# A nanobody at the surface of an actinomycete NucS protein

The surface covered by this nanobody combined a hydrophobic patch, formed by helices and a strand, with charged side chains on and around the neighbouring loops. It belonged to an endonuclease NucS C-terminal domain-containing protein from Actinomycetes. Every structure and outcome here was computed, and none was measured.

Target sequence: MKDGVEAHLQALLAEHVQLLGEGYTLIRREYMTAIGPVDLLCRDERGGCVAVEIKRRGEIDGVEQLTRYLELLNRDSVLAPVKGVFAAQQIKPQARTLATDRGIRCLTLDYDKMRGMDNDEYRLF

Starting nanobody: EVQLVESGGGVVQPGRSLRLSCAASGFTFRYQDMHWVRQAPGKGLEWIGNIDPFDNKEYNPSLKSLVTISRDDSTNTLYLQMNSLRAEDTAIYYCARSVFLGWDYYIDYWGKGTLVTVSS

Predicted complex (target, then binder):
């Protein structure tokens, strides 16, 4: 179960998907796989799929979880090839090394800065 | 049209501090990774550092103790604070923007630069 900050980080990143890269678009939040939902599924500027895992604390087990999602998503010929982004407020050095070794991009998030990008008091609509 | 306009350069005495500014326009500044790069007379480009949209910063290890990069997303302005300036810091200082294409990181736009001369 996601805590409130982690859930809000997901919503904020989904609303500001261009923080991942210019030309990125959101396919879906909570894209379901056989082992559970990946936090975000996006398209990069060239139309390729990108899976994003979001944590408050980026540890090795989070990278392993994203690795598992990528293995499953890459079996889907409609989506493949799928690349990964591991996003967290803090990424432990061992987790960053593991992610980098597997070709997973790391992104360090700042919750206060992201909240400032959405100044509508986090209303749904 | 993307534009990057540096300012704040000039002649300064050794040991002094200087803050450079870069006014950005033509893109959503708050989403972009931004860089400072310098070129001393007759030398190649030297990367100073970068700052991402979340204020994460990386610096050239040889310059880390002398420089601070910051940004103000409300005014679309990138800053470089330089301290304890030395004659070897004489250079043209460039502001630059980068993008990811795939997993490759490219500087795609450069400013025209501002000259800093450190001289007695």

Numbering runs sequentially along each chain, not by an antibody scheme. Each trial changed the best design so far in its binding loops (CDR1, CDR2 and CDR3), and substitutions were carried forward only where stated.

## The hydrophobic patch and the adjoining strand

Trial 1 made F54L in CDR2, where the phenylalanine lay against target L19, L107, L109, D110 and M114. The variant was predicted to bind worse. It could not be placed reliably on the target, perhaps because leucine covered too little of the patch.

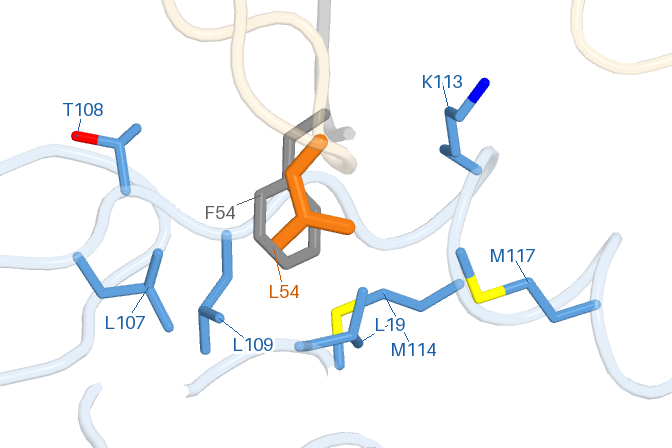
F54L near target L19, L107, L109 and M114, with the old side chain gray, the new one orange and target residues blue. Throughout, dashed lines are the polar contacts of just the one model drawn; only those that persist from model to model count as bonds in the text.

Trial 2 made the same exchange in CDR3, F100L, replacing a ring that rested on target R105. The predicted gain was large, and L100 was kept. Leucine still touched that arginine, and binder Y105 gained a hydrogen bond to it, suggesting that the loop had settled more favorably.

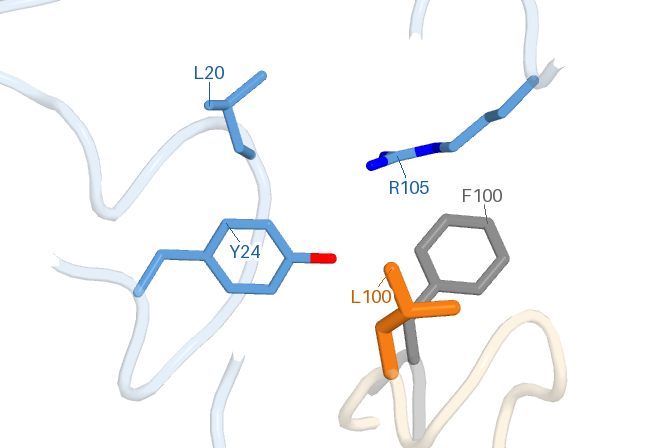
F100L beside target L20, Y24 and R105.

## The polar rim and the charged loops

In trial 3, Q32K replaced a CDR1 glutamine that only grazed target E22. This was expected to be a weaker binder. The lysine formed a salt bridge with E22, but binder R97 lost its own, while binder W103 lost contact with target V85 and binder Y105 lost its hydrogen bond. The new ion pair apparently did not repay the combined losses.

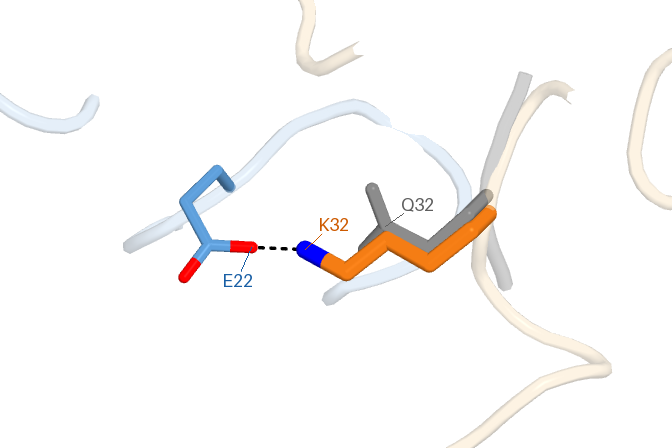
Q32K with target E22.

N56F, in trial 4, changed a CDR2 asparagine that touched target T108 and hydrogen-bonded to its backbone. It was predicted to be very harmful. Phenylalanine kept the packing but had no polar group for that bond, a likely cause of the loss. The bond from binder Y105 to target R105 also disappeared.

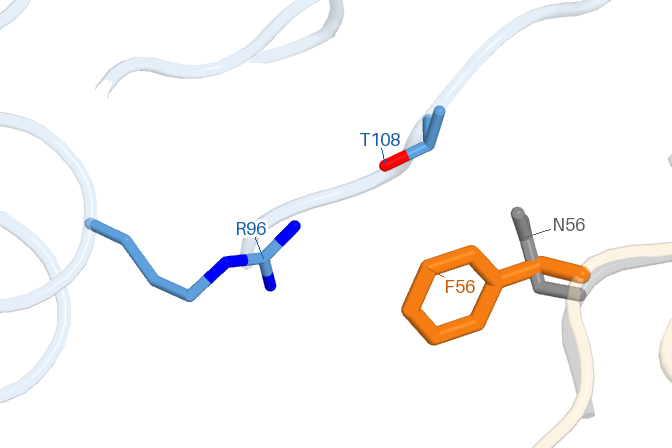
N56F near target R96 and T108.

Trial 5 introduced G102D at a CDR3 glycine whose backbone hydrogen-bonded to target E45. The design was predicted to bind better, and D102 was carried forward. Aspartate formed salt bridges with target R46 and K83, which seemingly outweighed losing the hydrogen bond from binder Y105.

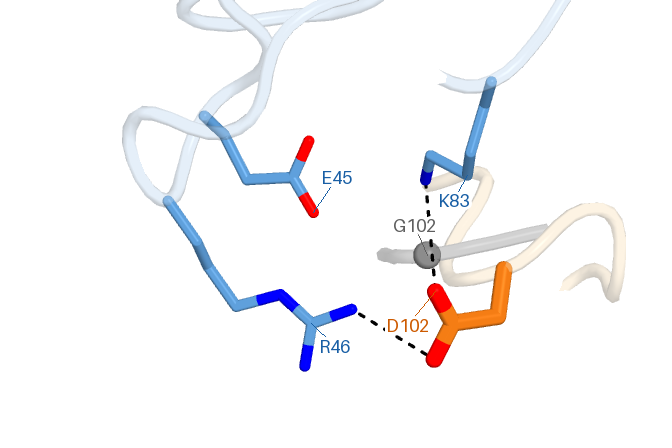
G102D among target E45, R46 and K83.

Trial 6, L101N/D102I, replaced both that bridging aspartate and a leucine lying against target E45. A large predicted loss followed. N101 touched target D44 and hydrogen-bonded to E45, while I102 touched target G48 and K83 and made a backbone hydrogen bond to D44. However, both salt bridges vanished, and binder W103 lost its hold on target K83, V85 and G103. Those losses probably dominated, though neither substitution could be blamed alone.

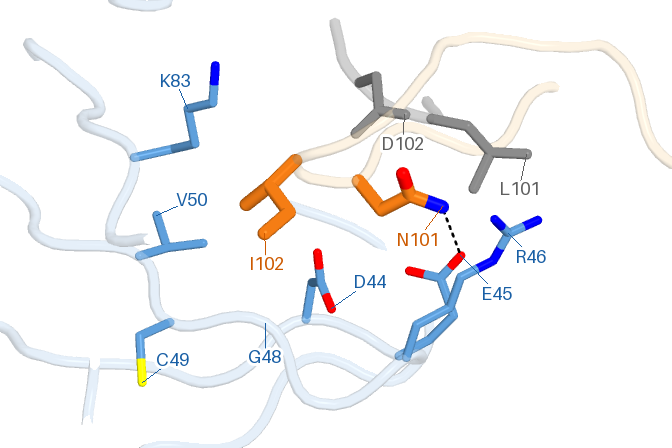
L101N/D102I near target D44, E45, R46, G48 and K83.

Trial 7 used N56S to shorten the asparagine bonded to the backbone of target T108. By the model, this variant was less likely to bind. Serine scarcely reached T108. Together with N56F, this suggested that the position needed both a polar group and enough length to deliver it.

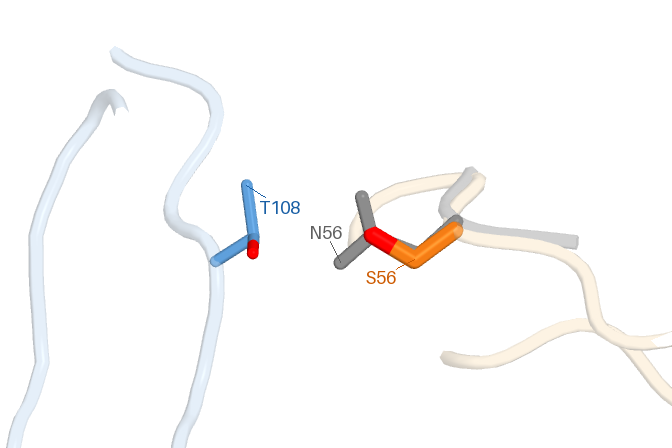
N56S with target T108.

In trial 8, L100Q put an amide in place of the leucine resting on target R105. The substitution was predicted to be harmful, although glutamine kept the contact and added a hydrogen bond to R105. A polar group must shed water to make such a bond, which may have cost more than it returned.

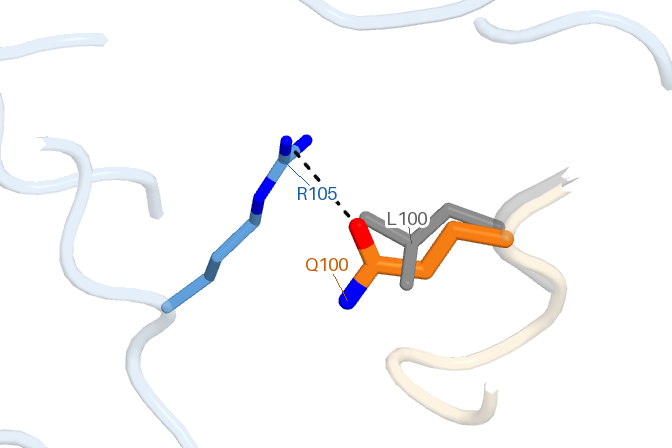
L100Q with target R105.

## The helical face and the strand surface

Trial 9 made P53Y in CDR2, where proline sat against target L19 and its backbone hydrogen-bonded to target K113. The variant was expected to be a much weaker binder. No dependable complex emerged, so the cause was uncertain, but proline may have held the loop in shape for binder F54.

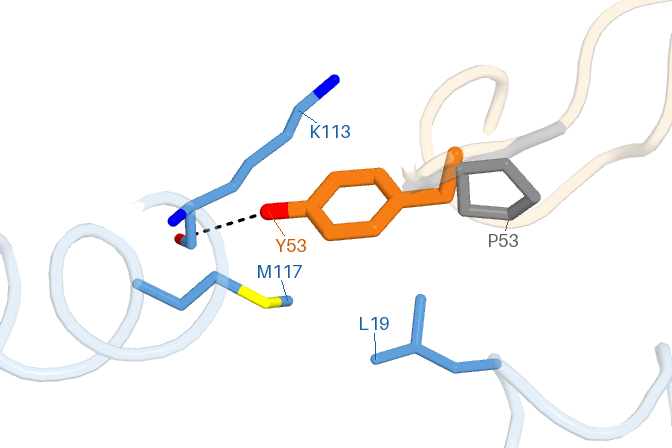
P53Y near target L19, K113 and M117.

D102Y/W103N, in trial 10, changed the aspartate paired with target R46 and K83, along with a tryptophan that covered target K83, V85 and R105 and hydrogen-bonded to the backbone of target G103. The design was predicted to bind far worse, and its placement was uncertain. Losing a charge and a broad ring together was plausibly too much, but their effects were not separated.

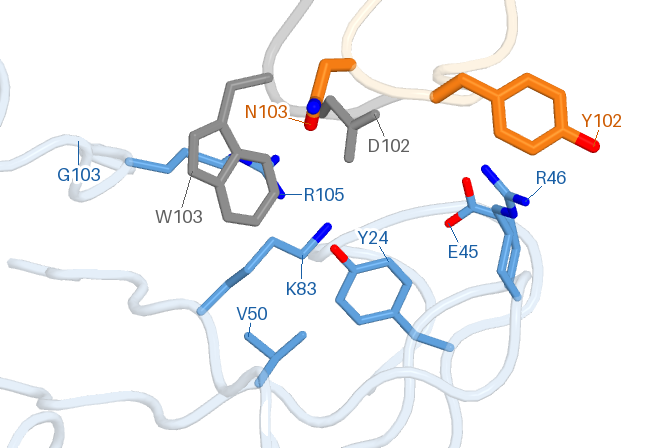
D102Y/W103N near target R46, K83, G103 and R105.

Trial 11, D55Y, replaced a CDR2 aspartate that formed a salt bridge with target K113. The result was a predicted loss. Tyrosine lay against the lysine without pairing its charge. Although binder F54 gained contact with target L13, binder Y31 let go of target H16 and binder P53 lost its backbone bond, so the cost probably extended beyond one salt bridge.

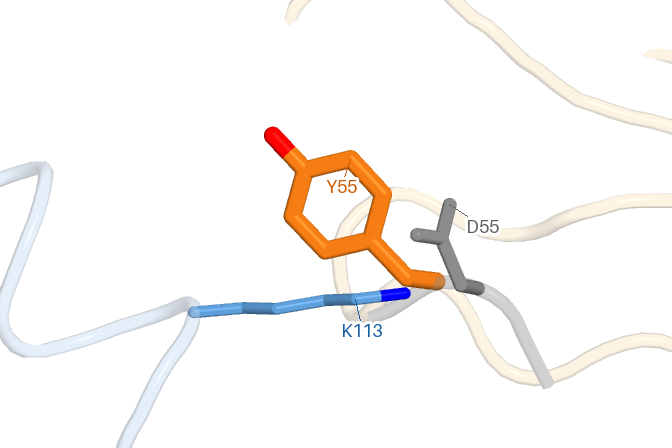
D55Y with target K113.

With F54Y, trial 12 added a hydroxyl to the ring seated among target L19, L107, L109 and M114. By the model, the variant was far less likely to bind. It had no trustworthy bound structure, but one inference was that this greasy patch could not accommodate the polar tip.

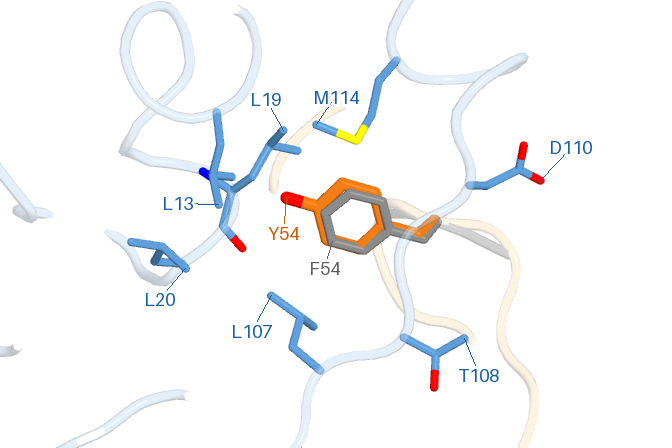
F54Y laid onto the earlier design's pose, near target L13, L19, L20, L107 and M114.

## CDR3 against glutamates and arginines

Trial 13 made R97L at the base of CDR3, where arginine paired with target E22. This was predicted to be very harmful, and no reliable placement was found. Leaving E22 without a positive partner may have been responsible, or the arginine may have supported the loop.

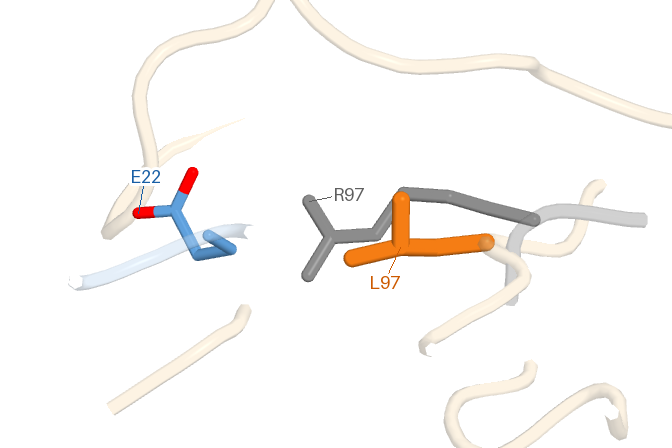
R97L with target E22.

In trial 14, L101D replaced the leucine lying against target E45. The variant was predicted to bind worse. Aspartate gained a salt bridge to target R46 but brought its negative charge close to E45, and repulsion plus lost packing probably outweighed the bridge.

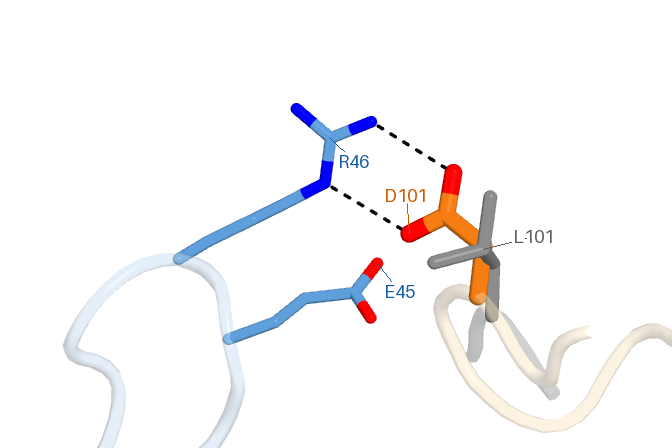
L101D beside target E45 and R46.

Trial 15, L100V, shortened the side chain resting on target R105. The design was expected to be a weaker binder. Valine only brushed the arginine, suggesting that hydrophobic character was insufficient without reach.

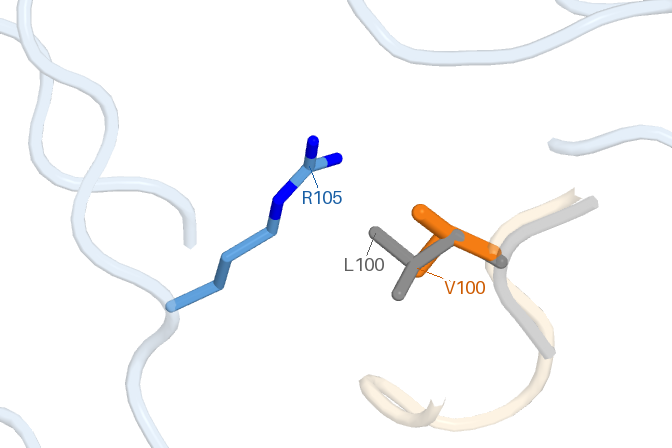
L100V with target R105.

## Around target L107 and the stretch from L19 to Y24

Trial 16 made D52Y at a CDR2 aspartate in marginal contact with target L107. The predicted loss was large, and the complex could not be modelled with confidence. So faint an original contact did not explain the result.

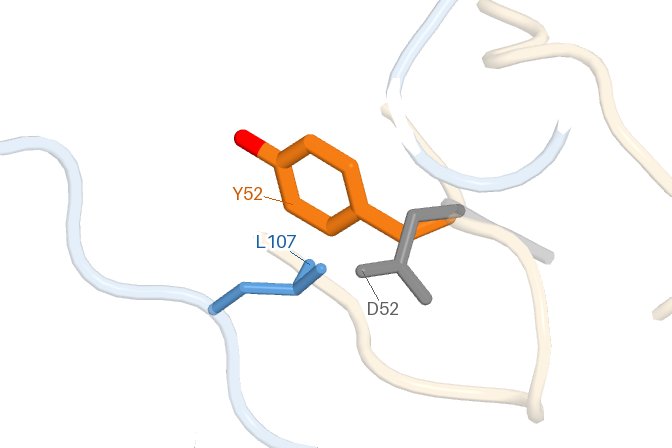
D52Y laid onto the earlier design's pose, with target L107.

Trial 17, Q32R/L100W, changed the glutamine that grazed target E22 and the leucine on target R105. The pair was predicted to be helpful, and both were kept. R32 took over the E22 salt bridge from binder R97. W100 spread across target G21, Y24 and R105 and hydrogen-bonded to Y24.

Elsewhere, binder W103 gained contact with target G84, and binder P53 lost its backbone bond. Binder D102 lost its bridge to target K83 and made a backbone hydrogen bond to target E45, whose like charge was now close. The wider packing may have driven the gain, but neither substitution was tried alone.

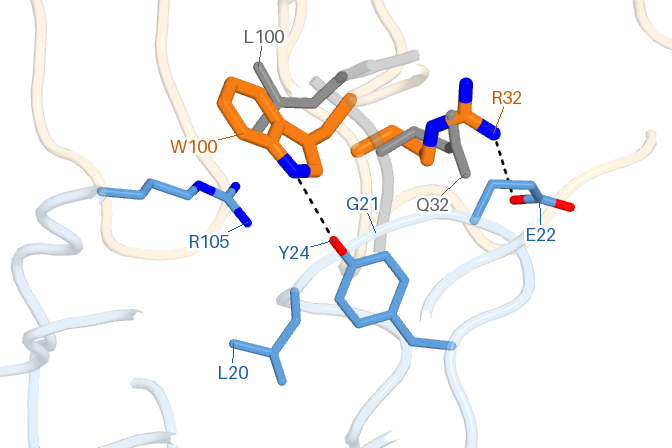
Q32R/L100W near target G21, E22, Y24 and R105.

Trial 18, P53D, placed a charge where proline touched target L19. The variant was predicted to bind much worse and gave no credible bound arrangement. As with P53Y, losing proline's compact, rigid ring was a plausible cause.

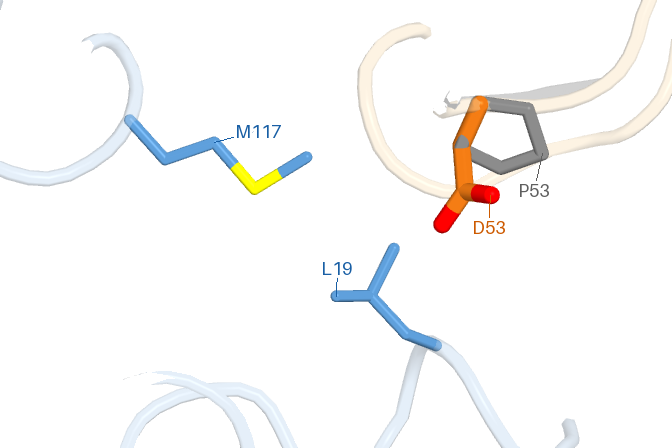
P53D laid onto the earlier design's pose, near target L19 and M117.

## The whole interface

The best design came from trial 17. It carried Q32R/F100W/G102D relative to the starting nanobody and was predicted to bind far better, with a confidently modelled interface.

Final nanobody: EVQLVESGGGVVQPGRSLRLSCAASGFTFRYRDMHWVRQAPGKGLEWIGNIDPFDNKEYNPSLKSLVTISRDDSTNTLYLQMNSLRAEDTAIYYCARSVWLDWDYYIDYWGKGTLVTVSS

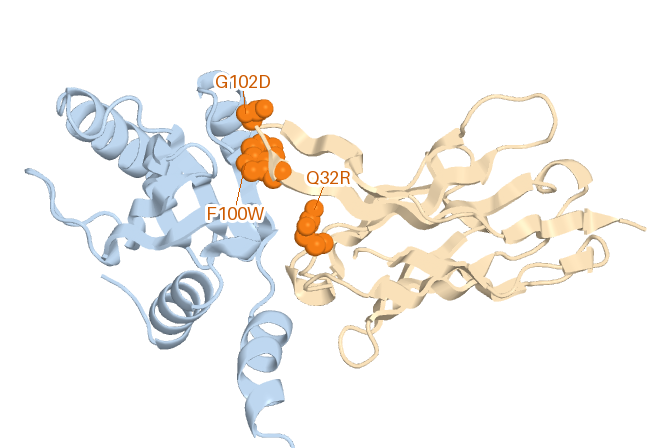
The final complex, with the target pale blue, the binder pale orange and side chains that differ from the start as orange spheres.

The predictions favored leaving CDR2 intact: P53 and F54 on the hydrophobic patch, D55 paired with target K113, N56 reaching the backbone of target T108, and aspartate rather than tyrosine at 52. They also favored a positive partner for target E22, supplied by binder arginine at 97 or, in the final design, at 32.

In CDR3, they favored leucine at 100, or tryptophan alongside R32, followed by leucine at 101 and an acid at 102 facing target R46. Binder W103 covered the strands, though it was never changed alone. Binder Y31 on target H16 and binder D73 on target K113 remained untested contacts.

The predictions argued against shrinking or hydroxylating binder F54, placing an acid at 101 beside target E45, and adding hydrogen bonds or salt bridges without weighing the contacts they displace.